# Fitting a nanobody to a STAS domain, step by step

An arginine sits in a loop just ahead of a beta strand, offering a long, positively charged side chain with acidic neighbours on one side and nonpolar ones on the other. It belongs to our target, a STAS domain-containing protein from Actinomycetes, of which the sequence here may be a single domain.

Target sequence: MGPSLSRGDVPRLCASLAAALDPDEPRPAYCDVVTVTDPDMVTVDALLRLHLTARRRGHRLRFRGAGPDLLSLLSLTGFLSVLALDGADGA

Starting nanobody (VHH): QVQLVETGGGLVQAGGSLRLSCAASGSTSSLKWVGWFRQAPGKEREFVATIFWIVPITYYADSVKGRFTISRDNGKNMVYLQMHSLKPEDTAIYYCAATTGSSPENPNKYQYWGQGTQVTVSS

A model of the two together, with the target as the first chain:
Amino acid sequence: MGPSLSRGDVPRLCASLAAALDPDEPRPAYCDVVTVTDPDMVTVDALLRLHLTARRRGHRLRFRGAGPDLLSLLSLTGFLSVLALDGADGA
Amino acid sequence: QVQLVETGGGLVQAGGSLRLSCAASGSTSSLKWVGWFRQAPGKEREFVATIFWIVPITYYADSVKGRFTISRDNGKNMVYLQMHSLKPEDTAIYYCAATTGSSPENPNKYQYWGQGTQVTVSS
């Protein structure tokens, strides 16, 4: 994730991702969030929208390297069970 | 246009580790995927790993999954391939490649290619 993600950026990121995924070749993919060290609700919204965008294209994102602040936000918002987290968290 | 320069190749013993770097320069804002392909003598180029340029979404070939990690530093326009548990069959010229298209694993859809860096894994 980039260090300065605004709410206005999220639709463009999702559109770019949708255009970059081939729906006829679905595969597991990883989204590395180790650089997300100061997450907010825009961050959570972005991860959810990226997840849904990939899923509509037949791809599944697994999120890697979530730090304690991000895990806490996902827990508080109830989205831990929605997002596929991979392996040991990078905490 | 985009220019790609690979570094970090070399000779390593089986079980060892190596990190490849790819420096991207030029008109990089339109890129979708930047990744690594490899070619052993007498064989076709084969997909290794690729990363989405805007958000670090990655794909790996089954043969390297769990052993190789691709990553990116947006601030430096650098893509890295961290290789662990290397095997003699990983011996190849490794190419950095970039595409604006939607087929991240298909070498024929990549428009920009580096010159390659040799990785040799001795048994």

Every structure and outcome here is computed, and nothing has been measured. Residues are numbered sequentially along each chain, without an antibody numbering scheme.

In the starting model, the nanobody's second binding loop, CDR2, pairs its backbone with the target strand at Tyr30 and Asp32. CDR1 rests on a target helix at Ala20, and Glu105 of CDR3 forms a salt bridge with that arginine, Arg27. At each step, a script mutates the best design so far, called the current lead.

## 1. What does P56L do in CDR2?

Result: The modelled interface deteriorates. The binder's Pro56 lies against target Asp32, and their backbones share a hydrogen bond. The leucine variant cannot be placed reliably, so its contacts are unknown. Proline restricts the backbone and may hold this loop in a shape suited to strand pairing.

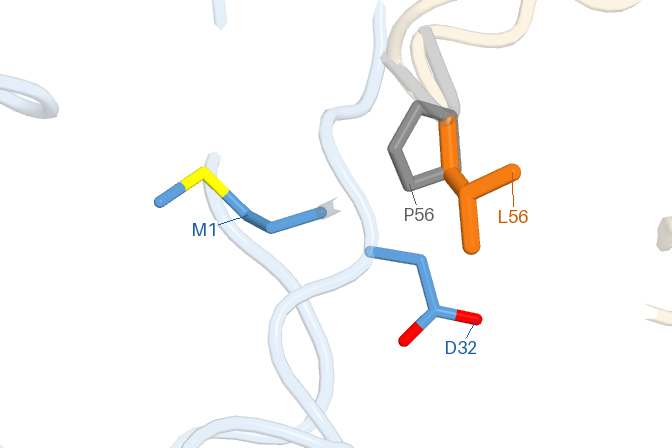
P56L near target Met1 and Asp32, with the old side chain in gray, the new one in orange and target residues in blue. Here and below, any dashes link polar atoms that lie close in one sampled model; the description keeps to bonds found in a majority of the models.

## 2. How does S102Y fare in CDR3?

Result: This mutation also makes the modelled interface deteriorate. The binder's small Ser102 rests on target Ala20, whereas tyrosine yields no dependable binding geometry. There may be too little room for a ring beside the helix. The starting design remains the current lead.

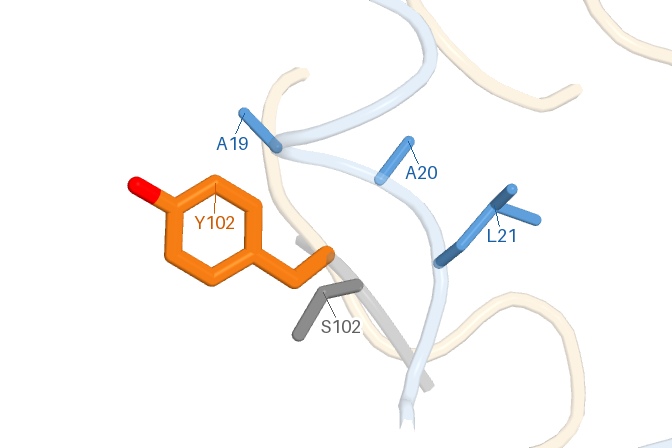
S102Y beside target Ala19, Ala20 and Leu21.

## 3. What happens when P56R and I57L arrive together?

Result: The modelled interface deteriorates, and both are dropped. In the current lead, CDR2's Ile57 nestles among target Leu17, Cys31 and Leu61, a hydrophobic setting that suits it. The variant's placement is uncertain. Losing the neighbouring proline could be enough to explain the outcome, so the leucine cannot be judged separately.

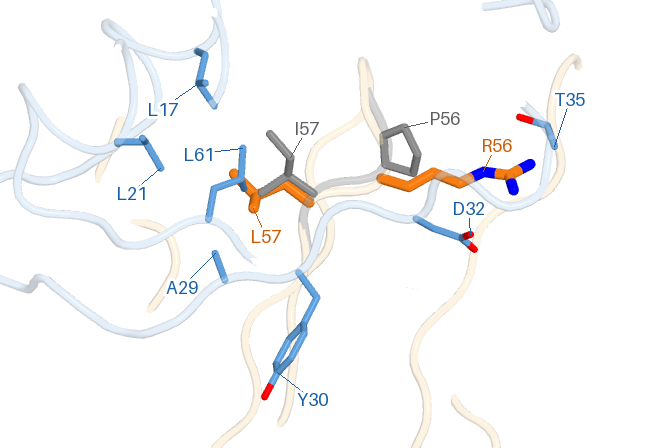
P56R and I57L with target residues including Leu17, Tyr30, Asp32 and Leu61.

## 4. What does P104I change in CDR3?

Result: The modelled interface improves, and P104I is carried forward. The binder's Pro104 only grazes target Ala20, and isoleucine makes similarly faint contact with target Leu21, Glu25 and His59. Next door, however, binder Ser103 gains a hydrogen bond to Glu25. Removing the proline may let CDR3 settle more comfortably against the target loop.

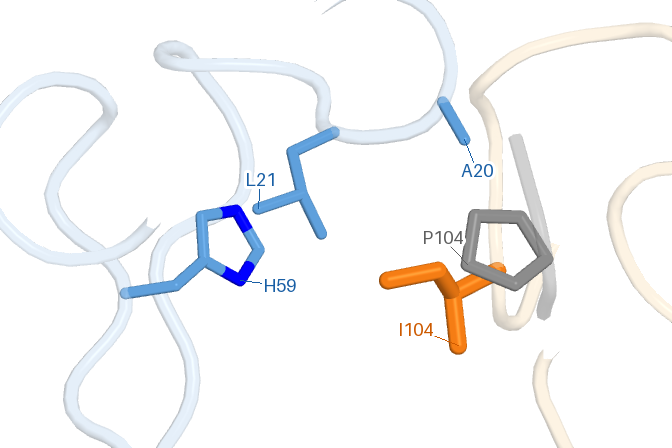
P104I near target Ala20, Leu21 and His59.

## 5. How does T58K affect CDR2?

Result: The modelled interface is about unchanged, so the current lead stays. Binder Thr58 pairs backbone to backbone with target Tyr30 and also hydrogen bonds to that backbone through its side chain. Lysine keeps the pairing and trades the side-chain bond for a salt bridge with target Asp32, apparently an even exchange.

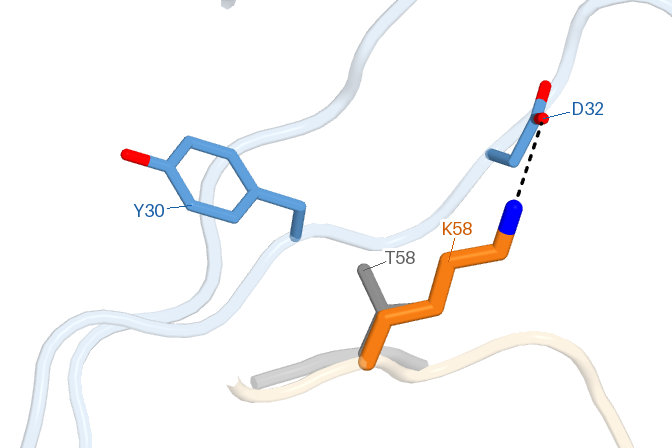
T58K alongside target Tyr30 and Asp32.

## 6. What follows from Y59G with S103R?

Result: Together they make the modelled interface deteriorate. CDR2's Tyr59 spreads across target Leu21, Arg27, Pro28, Ala29 and His59, hydrogen bonding to the histidine, while CDR3's Ser103 bonds to target Glu25. The variant has no trustworthy placement. Glycine would leave the tyrosine's broad patch uncovered, although the arginine may also contribute.

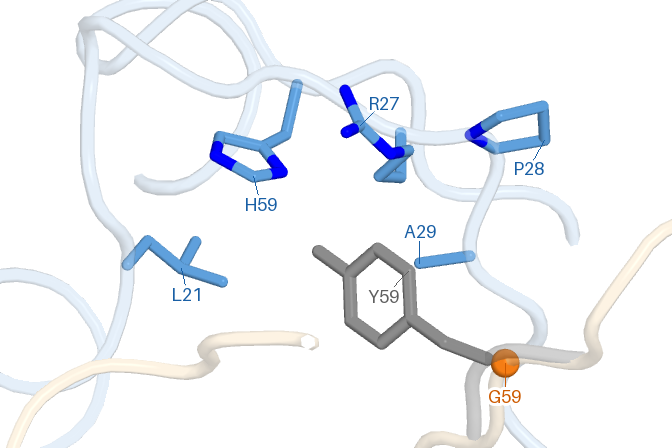
Y59G amid target Leu21, Arg27, Pro28, Ala29 and His59.

## 7. What do P56V and I104V do?

Result: The modelled interface deteriorates with this pair too. Beforehand, binder Pro56 sits against target Asp32 and binder Ile104 only brushes the target; afterwards, the contacts are too uncertain to read. Given step 1, the lost proline is the likelier cause, though neither valine is tested alone.

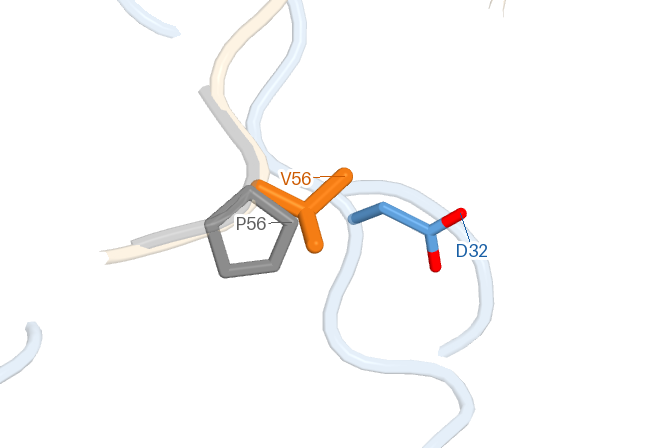
P56V next to target Asp32.

## 8. How does the design respond to W33P and F52I?

Result: The modelled interface deteriorates sharply. CDR1's Trp33 covers target Ala20 and Leu21 and hydrogen bonds to the Ala20 backbone, while CDR2's Phe52 lies over target Ser16, Leu17 and Ala20. No convincing arrangement emerges for the variant. Broad aromatic faces probably suit this helix, and proline cannot donate the hydrogen bond, but the two effects are not separated.

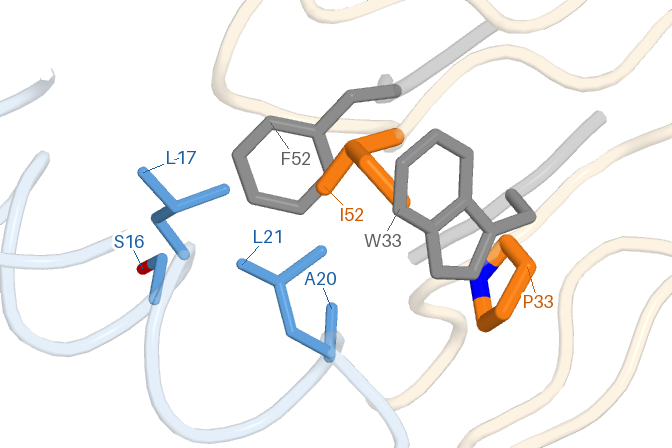
W33P and F52I by target Ser16, Leu17, Ala20 and Leu21.

## 9. What comes of I54L and T58D in CDR2?

Result: The modelled interface holds roughly level, and neither mutation is kept. Binder Leu54 touches target Leu13 as the isoleucine does. Binder Asp58 retains the backbone pairing with target Tyr30 and swaps threonine's extra hydrogen bond for a salt bridge to target Arg64.

Elsewhere, binder Lys32 gains contact with target Ser16, but binder Tyr59 loses target Leu21 and His59, and binder Tyr60 loses Tyr30. The gains and losses seem to cancel.

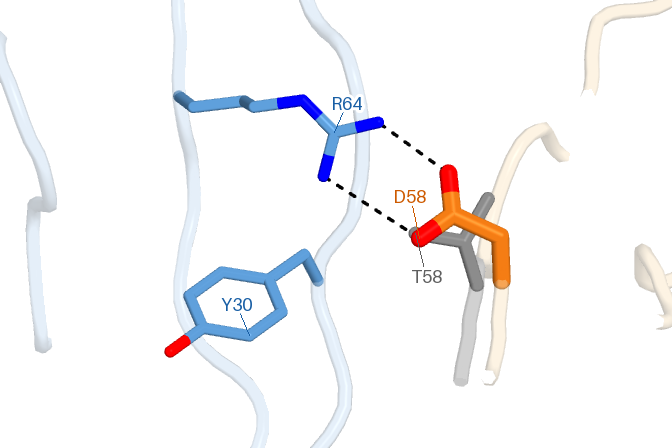
T58D with target Tyr30 and Arg64.

## 10. How do V55L and T58S play out in CDR2?

Result: The modelled interface improves, and both join the current lead. Binder Val55 touches target Leu13, whereas the longer leucine also reaches target Leu50. Binder Ser58 keeps the backbone pairing with target Tyr30 but lacks threonine's extra bond. Wider hydrophobic coverage is a plausible explanation, though the serine may share the credit.

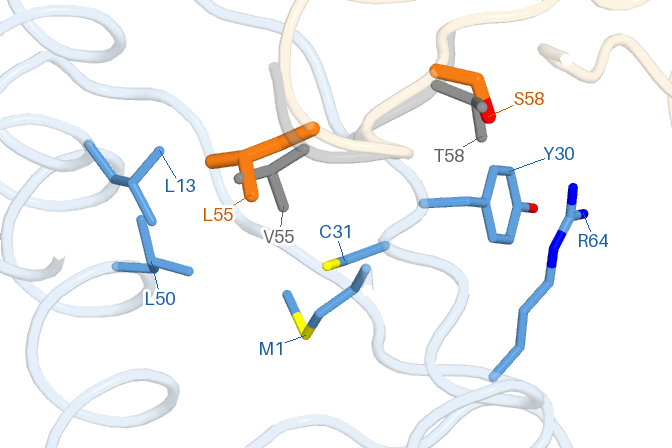
V55L and T58S with target residues including Leu13, Tyr30, Leu50 and Arg64.

## 11. What is the effect of Y59W with S102G?

Result: A large deterioration of the modelled interface follows. In the current lead, binder Tyr59 covers its patch around target Arg27 and His59, and binder Ser102 now touches target Ala20, Leu21 and Asp22. The variant cannot be positioned with confidence. Tryptophan may be too bulky, and glycine may loosen CDR3 while giving up the serine's packing.

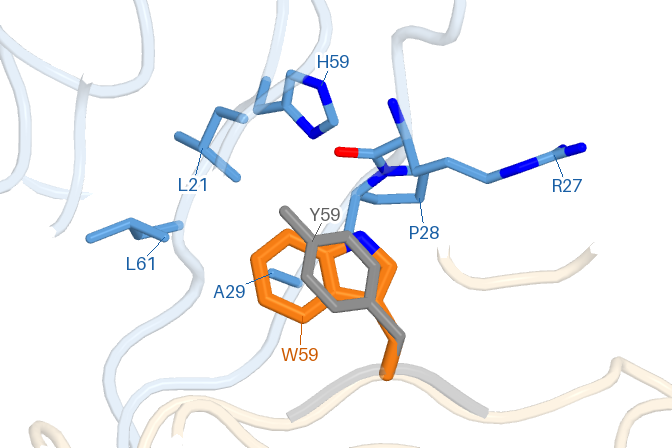
Y59W, laid onto the earlier design's pose, among target Leu21, Arg27, Pro28, Ala29, His59 and Leu61.

## 12. Where do L55A and Y59H take the design?

Result: The modelled interface deteriorates. Binder Ala55 loses target Leu50 and scarcely reaches Leu13. The binder's new histidine retains target Arg27 and Ala29 and hydrogen bonds to the backbone of target Pro28, but gives up Leu21 and the target's own His59. Both CDR2 side chains shrink, so thinner packing at either could be responsible.

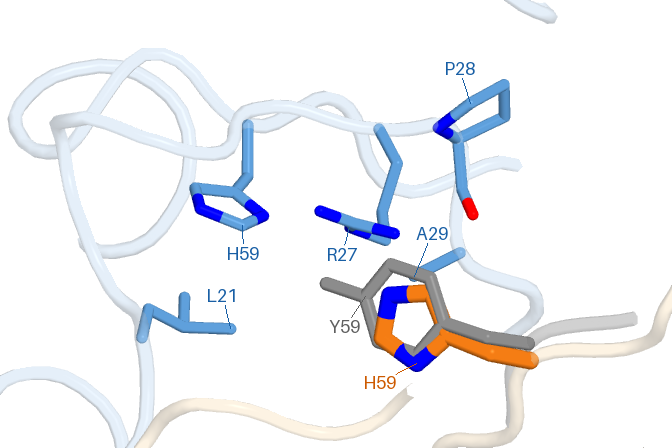
Binder mutation Y59H among target Leu21, Arg27, Pro28, Ala29 and His59.

## 13. What happens with Y59L and I104K?

Result: The modelled interface improves, and this pair is carried forward. Binder Leu59 touches only target Arg27 and Ala29. In CDR3, Lys104 replaces isoleucine's faint contacts by packing against target Leu21 and His59 and hydrogen bonding to the histidine. It also engages target Glu25 through a salt bridge and hydrogen bonds involving each backbone.

The binder's framework closes around Arg27 as well: Phe47 packs against it, Asp62 forms a salt bridge, and Tyr60 regains a backbone hydrogen bond seen at the start. Lysine, with its long nonpolar stem and charged tip, seems to take over surface that tyrosine vacates, so the mutations may depend on each other.

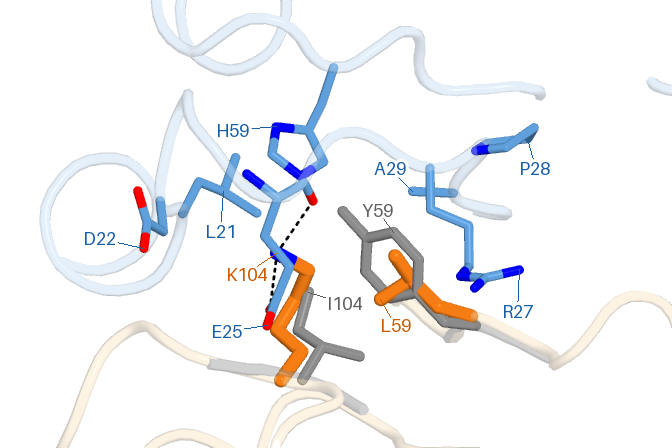
Y59L and I104K with target residues including Leu21, Glu25, Arg27, Ala29 and His59.

## 14. How do S58V and E105N fare?

Result: The modelled interface deteriorates steeply. Binder Ser58 by now hydrogen bonds to target Arg64; valine loses that bond, keeps the backbone pairing and leans on target Tyr30, which binder Tyr60 no longer touches. In CDR3, Asn105 still meets target Arg27 but loses glutamate's salt bridge to it, along with the contacts to target Glu25.

Removing a negative charge near Glu25 might be expected to help, but any benefit is outweighed. The lost salt bridge is a likely factor, though the valine may matter too.

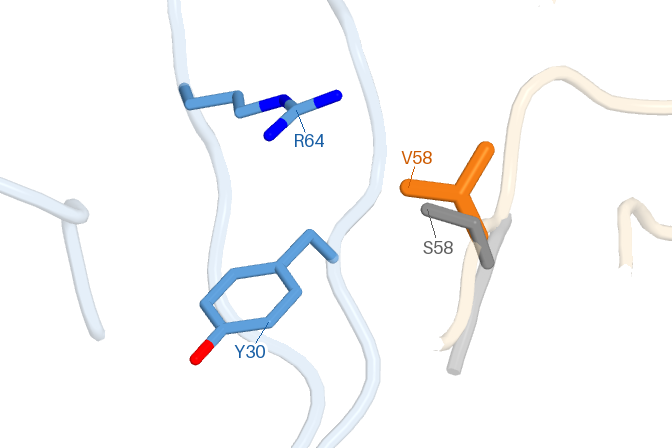
S58V beside target Tyr30 and Arg64.

## 15. What do I57V and S103K bring?

Result: Little changes in the modelled interface, and the current lead stands. The binder's shorter Val57 keeps target Cys31 and Leu61 but loses Leu17. Binder Lys103 exchanges serine's hydrogen bond to target Glu25 for packing and a salt bridge with target Asp22, while binder Ser102 slips off target Leu21. The new charge pair may simply offset the losses.

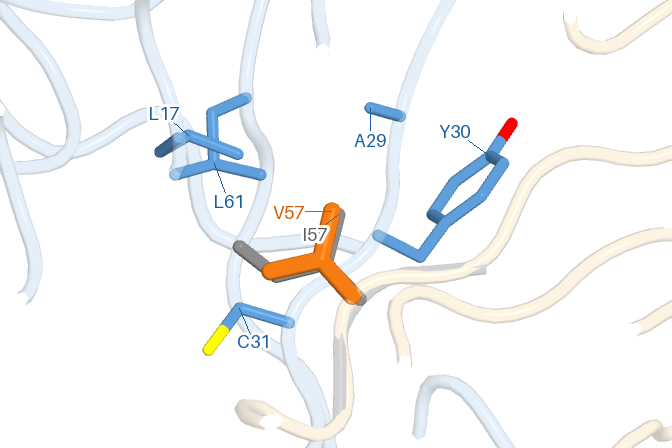
I57V near target Leu17, Ala29, Tyr30, Cys31 and Leu61.

## 16. What results from P56G with T100R?

Result: The modelled interface deteriorates markedly. Binder Pro56 rests on target Met1 and Asp32, whereas glycine only skims the strand and loses the backbone hydrogen bond to Asp32. In CDR3, position 100 makes no consistent target contact as either residue, but Ser102 loses target Leu21 and Asp22. A more flexible CDR2 fits the earlier results at position 56, although an indirect effect of the arginine is possible.

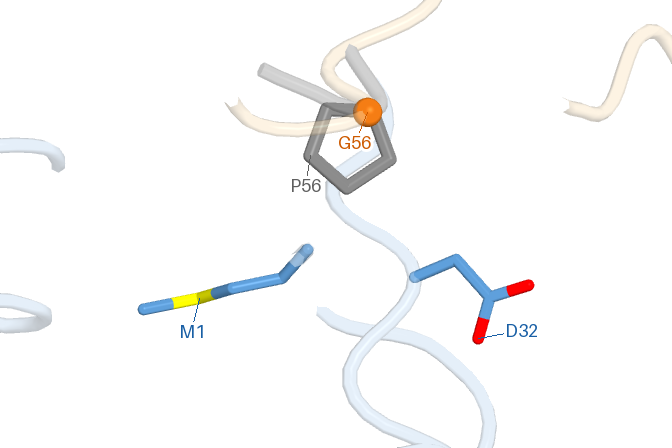
P56G by target Met1 and Asp32.

## What this target wants from a binder

The best design comes from step 13 and carries V55L, T58S, Y59L and P104K, the last by way of isoleucine. Its modelled interface is far better than the starting one, though the prediction is only moderately confident.

Final nanobody: QVQLVETGGGLVQAGGSLRLSCAASGSTSSLKWVGWFRQAPGKEREFVATIFWILPISLYADSVKGRFTISRDNGKNMVYLQMHSLKPEDTAIYYCAATTGSSKENPNKYQYWGQGTQVTVSS

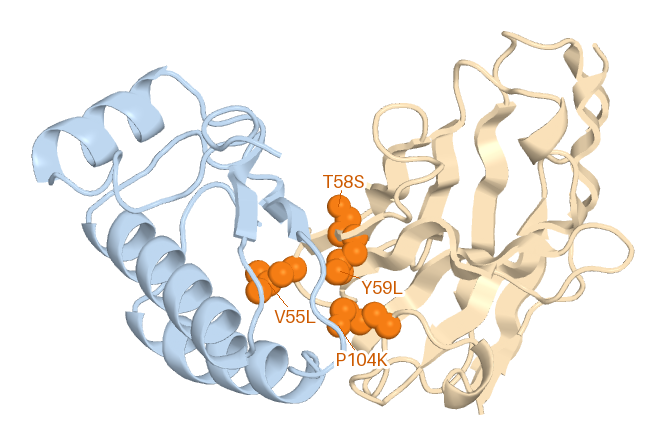
The final complex, with the target in pale blue, the binder in pale orange and side chains that differ from the start as orange spheres.

The predictions favor a CDR2 paired with the target strand, with proline at binder position 56. Position 58 keeps its backbone pairing with every side chain tried; serine is in the best design, and designs adding salt bridges there show no clear gain. Against the target's nonpolar surface, the favored binder residues are aromatic Trp33 and Phe52, aliphatic side chains at 54, 55 and 57, and a small Ser102.

Around the target's charged loop, the predictions favor binder Lys104 facing Glu25, accompanied by Leu59, with the binder's acidic Asp62 and Glu105 meeting Arg27.

They argue against replacing binder Pro56 or putting tyrosine at 102. On the less direct evidence of paired mutations, they also discourage removing the aromatics at 33 and 52, shrinking 55 to alanine, placing glycine, histidine or tryptophan at 59, and neutralizing Glu105.